A single phenylalanine sits in a loop of this target's binding site, greasy and exposed, with leucine-lined helices and several glutamates around it. What should a binder put against such a surface? The target is a SWIM-type domain-containing protein from Oomycota, and the chain shown may be one domain of it. The binder is a nanobody, numbered here sequentially along its chain. No one has measured anything: the structures are computed, and each verdict on binding comes from a predicted score for the interface.

Target sequence: MTDALGASVLRHVLQDVKAHGGAFTETHGHLLATLSEADLQLLQSASELVERRTVTKVTAVPSGRVFFRINSLNQFHQHQHSDSFDTSMESSSGPSYYNCFDHYCSCVTFHQTTVMDPSAMCKHMVALLLADASGKCVAMTIQDVDLPKMLGPAAPDQTY
Starting binder sequence: QVQLQESGGGLVQAGGSLRLSCKASGITFRGSIMTWYRQAPGKERELVALILSEGLAFTVDSVKGRFTISRDNVQNTVYLEMNNLKPEDTAVYYCNAFDSSTSRRYWGQGTQVTVSS

Backbone model:
């Protein structure tokens, strides 16, 4: 998670980059170069999510409402399936994706941190800002009637 | 151990071109933010260009339009393409990596670029 200064810097830079057609200015580069090691680590974790094409921009029609869905990079339960790891399966019980907006994420880290710092961002929020600014979102279109189902709790056979 | 090896420097006439390379080993290159710095004689080291692992990049205004940073995540190499070189570009150019897996910065030894008028 970012601290308050780091969150302000990252949000400002990425919103300005989007406004400049996805190009950094010199001021943006100097601001990023001054980030703390923790914030740089967060930015890099977000950059990896973008590079692996995990960030989907979901647009509902005809309303035009948008949210972002970010797939988990490390879904041992489905992708790498390996019994060489701990069979307790607590790591595999986490969600396979997160629903995000520019001020919200469904991840546990966001919910735990924003109680203490409402301006904080998790890596998923930084990733959606970065992907949107750089034009690297995967695009998806849905119907408005399906929006509550996609934003609801993820569970097998759920239609909500 | 971590090694950042710069190459491609040398002597060039004004208006000429050079391509610097920095090959990284011992870091998680795909998980790194790569930066070029330069230091002219008697001056402080200054930022030249930065590139994120996903490819978003910038260059400072003094070299904008002349220098381009790029990276090859398969070859673990970052590049600085330098065109229309000017005498004020004369400096030692340093590669820097921020490796998110260690949360540490690493520096190369530097490569000399000399632009003669």
């Amino acid at each position: 998670m970012t601290d308050a200064l780091g969150a302000s810097v990252l949000r400002h830079v990425l919103q300005d980059v989007k406004a400049h057609g996805g190009a950094f200015t010199e001021t943006h580069g100097h601001l990023l170069a001054t980030l703390s090691e923790a914030d740089l680590q967060l930015l890099q974790s977000a950059s990896e999510l973008v590079e692996r094409r995990t960030v989907t921009k979901v647009t509902a029609v005809p309303s035009g409402r948008v949210f972002f869905r970010i797939n988990s990079l490390n879904q041992f339960h489905q992708h790498q399936h390996s019994d060489s790891f701990d069979t307790s399966m607590e790591s595999s019980s986490g969600p396979s994706y997160y629903n995000c907006f520019d001020h919200y994420c469904s991840c546990v880290t966001f919910h735990q941190t924003t109680v203490m710092d409402p301006s904080a961002m998790c890596k998923h929020m930084v990733a959606l800002l970065l992907a949107d600014a750089s034009g690297k979102c995967v695009a998806m279109t849905i119907q408005d009637v399906d929006l509550p189902k996609m934003l609801g709790p993820a569970a097998p056979d759920q239609t909500y | 151990q971590v090694q950042l090896q710069e190459s491609g420097g040398g002597l060039v006439q004004a208006g000429g071109s050079l391509r610097l390379s920095c090959k990284a080993s011992g870091i998680t290159f795909r998980g790194s933010i790569m930066t070029w710095y330069r230091q002219a004689p008697g001056k402080e080291r200054e930022l030249v260009a930065l590139i994120l692992s996903e490819g978003l990049a910038f260059t400072v205004d003094s070299v904008k339009g002349r220098f381009t940073i790029s990276r090859d995540n398969v070859q673990n190499t970052v590049y600085l393409e330098m065109n229309n070189l000017k005498p004020e570009d004369t400096a030692v150019y340093y590669c820097n990596a921020f490796d998110s897996s260690t949360s540490r910065r690493y520096w190369g030894q530097g490569t000399q670029v000399t632009v003669s008028s």

That phenylalanine is the target's F24. In the starting complex, the binder's L56 and F58 rest against it. The binder's L52 covers the target's L43 and L130, while its F98 lies on E37, L40 and Q41. The starting binder is the first parent sequence. A substitution joins the parent only if it is predicted to improve binding.

What does R105Y do to the strength of the complex? It is predicted to weaken it greatly, so the parent sequence keeps R105. This CDR3 residue of the binder only grazes the target's A33 and L40. Tyrosine swaps a positive charge for an aromatic ring, and the computed structure gives Y105 no reliable placement. The slight contacts of R105 don't explain so large a drop.

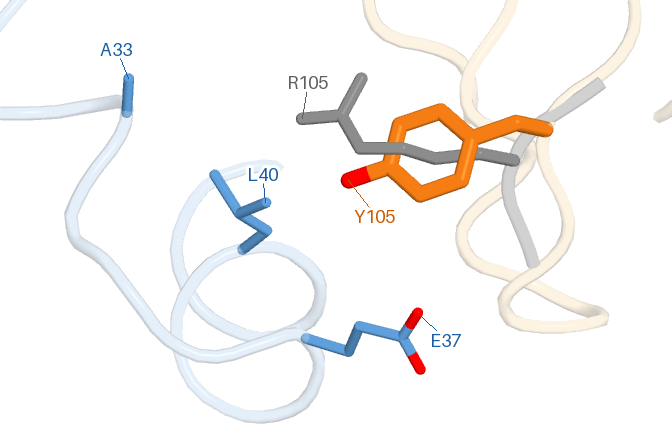
Close-up of R105Y, with the old side chain in gray, the new one in orange and the target's A33, E37 and L40 in blue. Each close-up shows one of several predicted models, with close polar atoms joined by dashes; the discussion ignores those that don't recur across predictions.

What verdict would you give S100Y for binding the target? Unfavourable: binding is predicted to go down, and S100 stays. In CDR3, the binder's S100 makes a hydrogen bond from its backbone to the target's Q41 and sits against Q44. Where Y100 would settle is uncertain. Since tyrosine also has a backbone, its much larger side chain is the likelier problem, perhaps crowding a spot that suits a small residue.

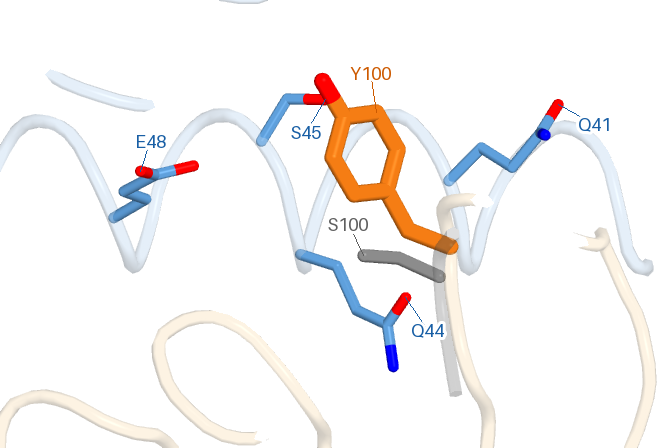
Close-up of S100Y beside the target's Q41, Q44, S45 and E48.

Thinking about L52Y together with L56V for the binder: worth it? Probably not; binding is predicted to fall a long way, and neither substitution is kept. Both positions are in CDR2. L52 covers the target's L43 and L130, and L56 touches V17 and F24, so both leucines work on greasy ground. Y52 brings a polar hydroxyl and V56 has less bulk. Either change could hurt, but the pair can't be separated, and no dependable contacts are predicted for the new residues.

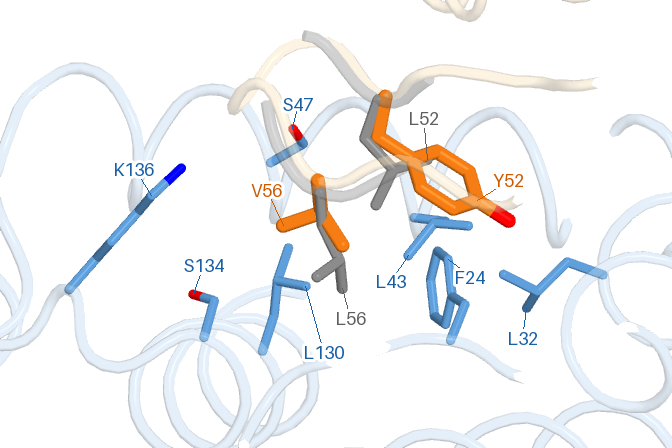
Close-up of L52Y and L56V, laid onto the earlier design's pose, with the target's F24, L32, L43, S47, L130, S134 and K136.

What consequence does S32Y have for the binding of the nanobody to the target? Binding is predicted to become much weaker, and the parent sequence is unchanged. The binder's S32, in CDR1, has only a light touch on the target's Q44, so there is little contact to lose. A plausible reason is size: a bulky ring may not fit where a small serine did. The position of Y32 is too uncertain to confirm this.

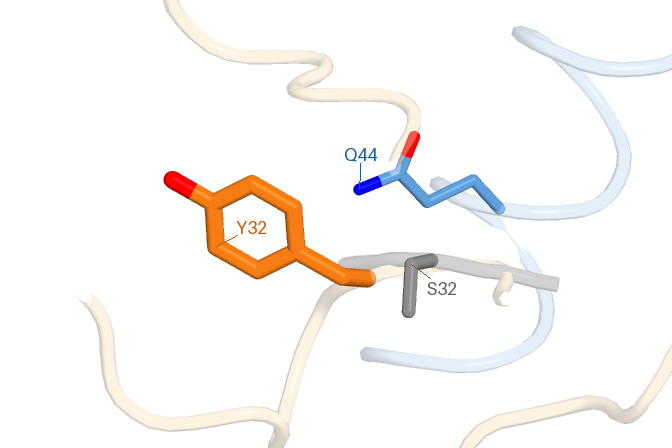
Close-up of S32Y beside the target's Q44.

What binding outcome do you expect for L56Y relative to the parent sequence? Likely impaired, and by a large margin, so L56 remains. This time the CDR2 position is changed alone. The binder's L56 lies against the target's V17 and F24, both greasy. Tyrosine is larger and carries a polar hydroxyl, which may suit this setting poorly. No trustworthy contacts are predicted for Y56, so that remains an inference.

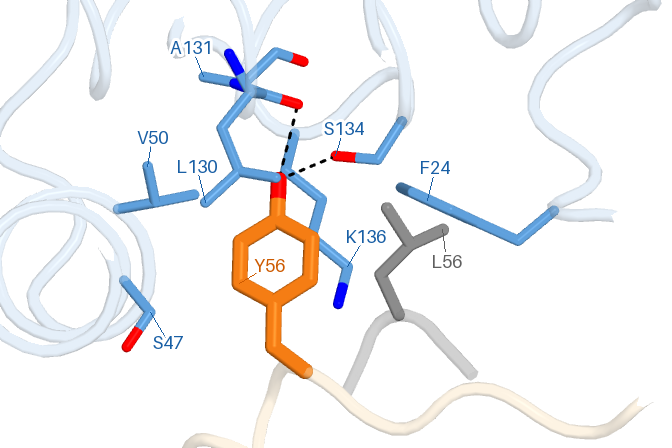
Close-up of L56Y, with the target's F24, S47, V50, L130, A131, S134 and K136.

What does S53G do to the strength of the complex? It is predicted to strengthen it, and G53 enters the parent sequence. This looks odd at first. In CDR2, the binder's S53 hydrogen-bonds to the target's Q44 and S47, while G53 merely brushes Q44 and E51. Yet the whole pose shifts. The binder's I33 now reaches L40 and its L47 reaches G29, although its E46 comes near the like-charged E26. R30 gives up its salt bridge with E51 and also moves away from the target's like-charged R52. Losing the side chain may let the binder settle differently, but the contacts don't fully account for the gain.

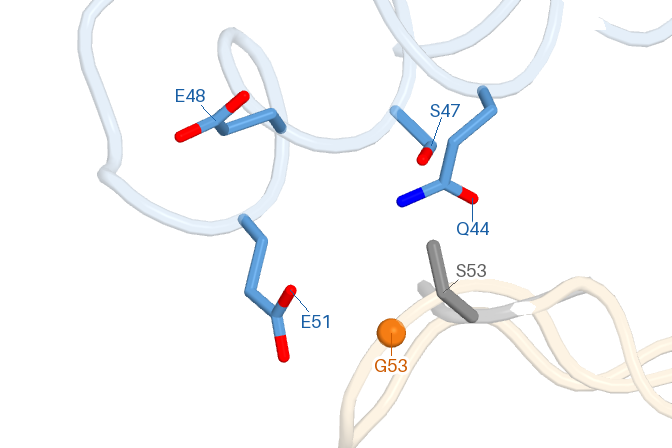
Close-up of S53G, with the target's Q44, S47, E48 and E51.

What verdict would you give G53S combined with L56A for binding the target? Unfavourable: binding is predicted to go down, and the parent sequence keeps G53 and L56. The restored S53 does hydrogen-bond to the target's Q44. In the shifted pose, however, L56 rests on S47, V50, L130 and K136, and A56 hardly reaches K136. Elsewhere, the binder's I33 loses L40, F58 loses L130, and T59 loses a backbone-to-backbone hydrogen bond with F24. Alanine's lack of greasy bulk is a likely contributor, though the two substitutions aren't tested apart.

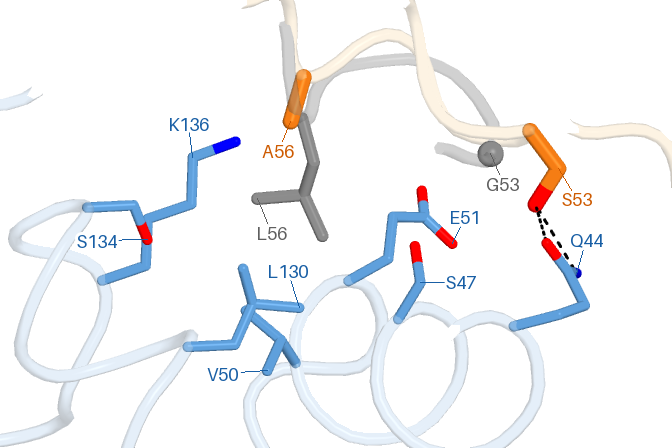
Close-up of G53S and L56A, with the target's Q44, S47, V50, E51, L130, S134 and K136.

Thinking about L52F for the binder: worth it? Probably not; a large fall in binding is predicted, and L52 stays. The binder's L52 now covers the target's L43, S47 and L130. Phenylalanine is greasy too, so polarity can't be the objection. Its bulkier, flat ring may simply fit less well than leucine. The computed structure doesn't place F52 firmly enough to show which contacts fail.

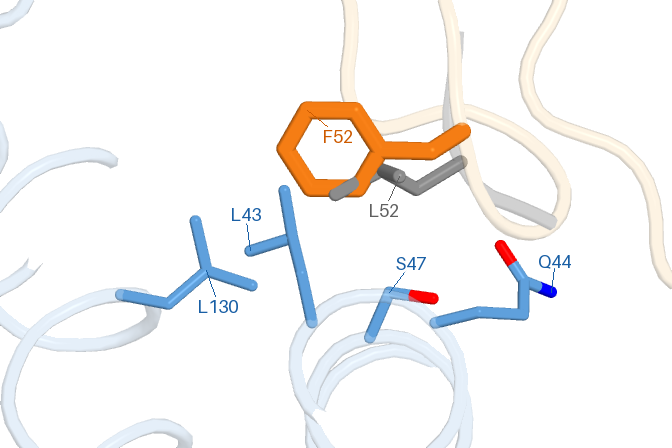
Close-up of L52F, with the target's L43, Q44, S47 and L130.

What consequence does T59I have for the binding of the nanobody to the target? None to speak of; binding is predicted to be unchanged, and the parent sequence keeps T59. At the end of CDR2, the binder's T59 shares a backbone-to-backbone hydrogen bond with the target's F24. I59 has no lasting contact with the target. The bond never involved the threonine side chain, so a swap there may matter little, although the contacts don't show why losing the bond costs nothing.

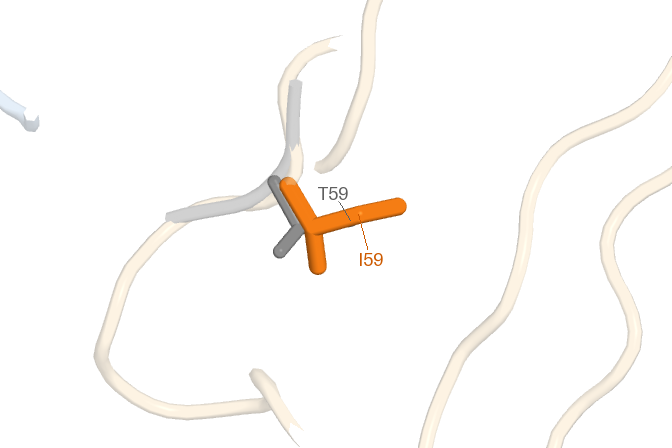
Close-up of T59I, with the old binder laid onto the new pose and no target residue close enough to be drawn.

What binding outcome do you expect for F98Y relative to the parent sequence? Likely impaired, and severely, so F98 stays. This CDR3 residue of the binder lies across the target's E37, L40 and Q41. Tyrosine keeps the aromatic ring and adds a hydroxyl. That polar group may be unwelcome beside L40, but Y98 has no settled position from which to judge.

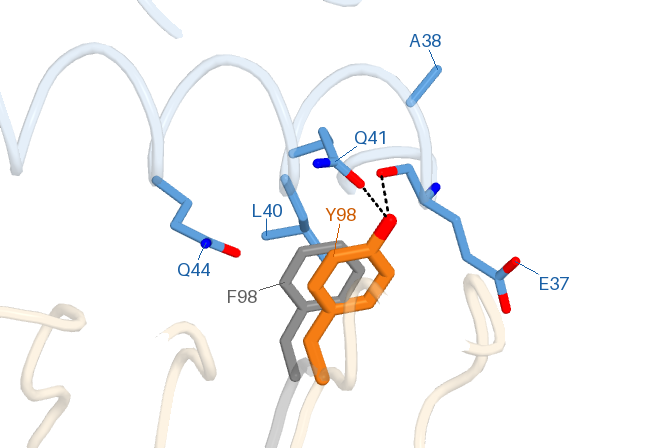
Close-up of F98Y, with the target's E37, A38, L40, Q41 and Q44.

What does F98L do to the strength of the complex? It is predicted to weaken it greatly, and the parent sequence doesn't change. Leucine is greasy, like the phenylalanine it replaces, but has no flat ring to lay over the target's E37, L40 and Q41. Greasiness alone is apparently not enough here. Again, the new side chain can't be placed with confidence.

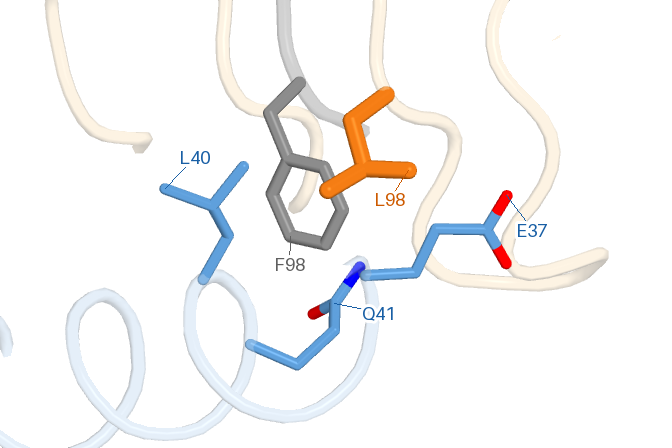
Close-up of F98L beside the target's E37, L40 and Q41.

What verdict would you give F98E for binding the target? Strongly unfavourable: binding is predicted to go down by a wide margin, and F98 is retained. Glutamate gives up the greasy ring and puts a negative charge where the binder faces the target's E37, also negative. Repulsion is a reasonable inference, on top of the lost ring, even though E98 has no firm contacts to inspect.

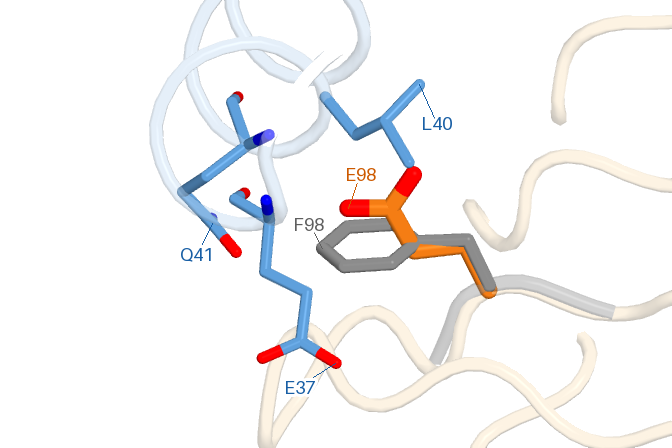
Close-up of F98E, laid onto the earlier design's pose, with the target's E37, L40 and Q41.

Thinking about F98S for the binder: worth it? Probably not; binding is predicted to drop sharply, and the parent sequence still carries F98. Serine is small and polar, so it can't cover the target's E37, L40 and Q41 as the ring does. The loss of that greasy surface probably matters, though S98 itself isn't reliably positioned.

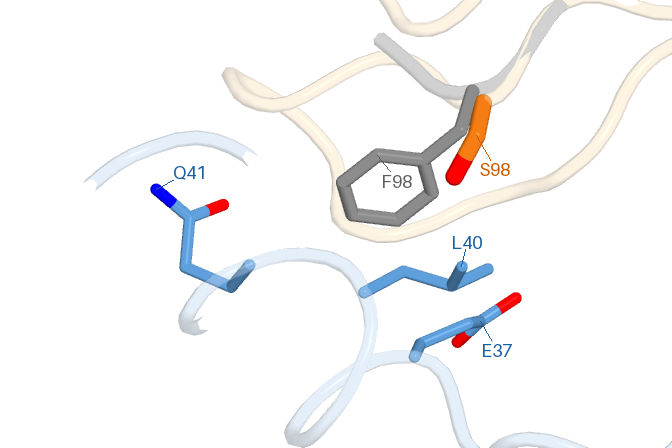
Close-up of F98S, laid onto the earlier design's pose, with the target's E37, L40 and Q41.

What consequence do G31R and S103N, made together, have for the binding of the nanobody to the target? Binding is predicted to become stronger, and both substitutions join the parent sequence. In CDR1, the binder's G31 barely met the target's Q44, whereas R31 forms a salt bridge with E48. In CDR3, S103 hydrogen-bonded to Q41, whereas N103 sits against E37. Nearby, the binder's R105 gains a salt bridge with E37, and the backbone of S100 hydrogen-bonds to Q41. Pairing positive arginines with the target's glutamates is a likely help, but the design can't say which substitution deserves the credit.

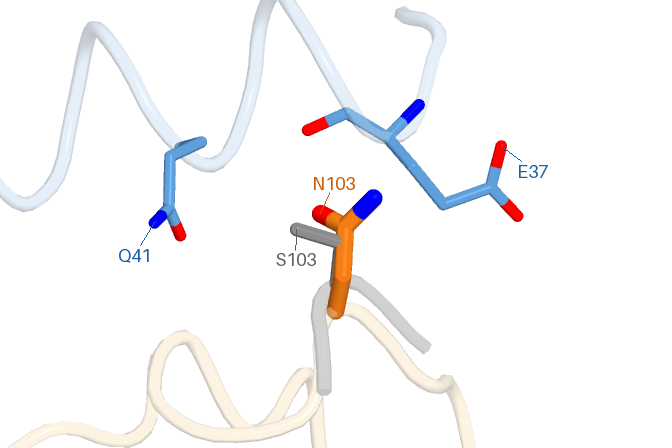
Close-up of S103N beside the target's E37 and Q41.

What binding outcome do you expect for L56I relative to the parent sequence? Likely improved, and I56 is carried forward. The side chain stays greasy and equal in size, but branches differently. I56 still meets the target's V50, L130 and K136, though no longer S47. Around it, the binder's L47 trades G29 for L32 and A33, and F58 gains L14. The changed shape may let these neighbours pack better against the target.

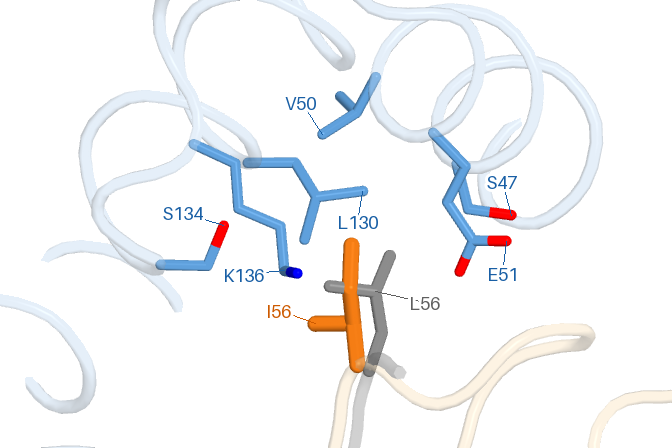
Close-up of L56I, with the target's S47, V50, E51, L130, S134 and K136.

What does E54K do to the strength of the complex? Nothing notable is predicted, so the parent sequence keeps E54. This CDR2 residue of the binder lies against the target's E51, and the two negative charges sit close together. Lysine removes that clash and still touches E51, yet no salt bridge appears. That may be why the expected benefit of opposite charges doesn't show.

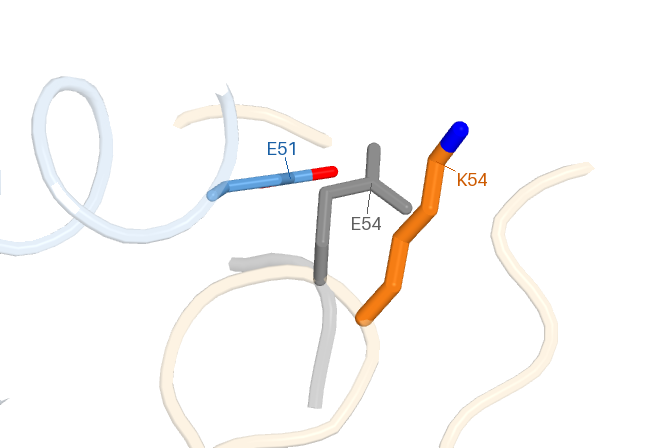
Close-up of E54K beside the target's E51.

The overall best is therefore the parent sequence as it stands after L56I, carrying G31R, S53G, L56I and S103N. Its binding is predicted to be far stronger than that of the starting binder.

Final binder sequence: QVQLQESGGGLVQAGGSLRLSCKASGITFRRSIMTWYRQAPGKERELVALILGEGIAFTVDSVKGRFTISRDNVQNTVYLEMNNLKPEDTAVYYCNAFDSSTNRRYWGQGTQVTVSS

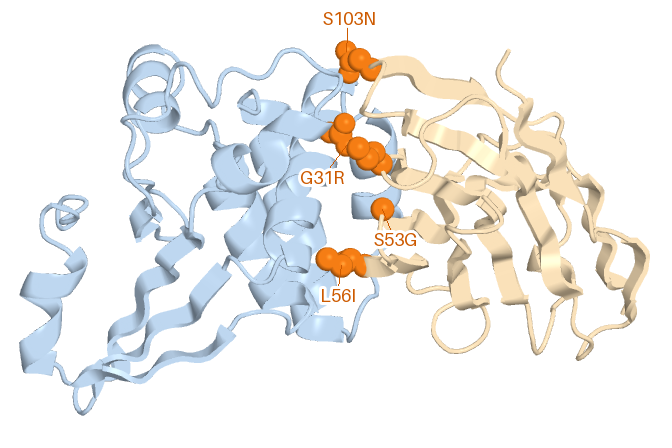
The whole final complex, with the target in pale blue, the binder in pale orange and the side chains that differ from the start as orange spheres.

What, then, does this target want from a binder? The predictions favor a greasy core. F98 belongs over the target's E37, L40 and Q41, and it needs to be both aromatic and free of polar groups: tyrosine, leucine, glutamate and serine all fare far worse. L52 suits L43 and L130, where phenylalanine fails alone and tyrosine fails as part of a pair. Position 56 favors isoleucine over leucine and rejects tyrosine; valine and alanine also lose there, but only alongside other changes. F58 and L47 complete the core, touching F24 and its greasy neighbours, though neither was varied.

Around that core, the predictions favor positive charge facing the target's glutamates. R31 pairs with E48 and R105 with E37, although R31 arrived together with N103, so its own share is unknown. Small residues look best at 32 and 100, where tyrosine loses, and glycine beats serine at 53. Positions 54 and 59 tolerate the single substitution tried at each. Above all, avoid bulky rings at 32, 52, 56 and 100, and avoid anything but phenylalanine at 98.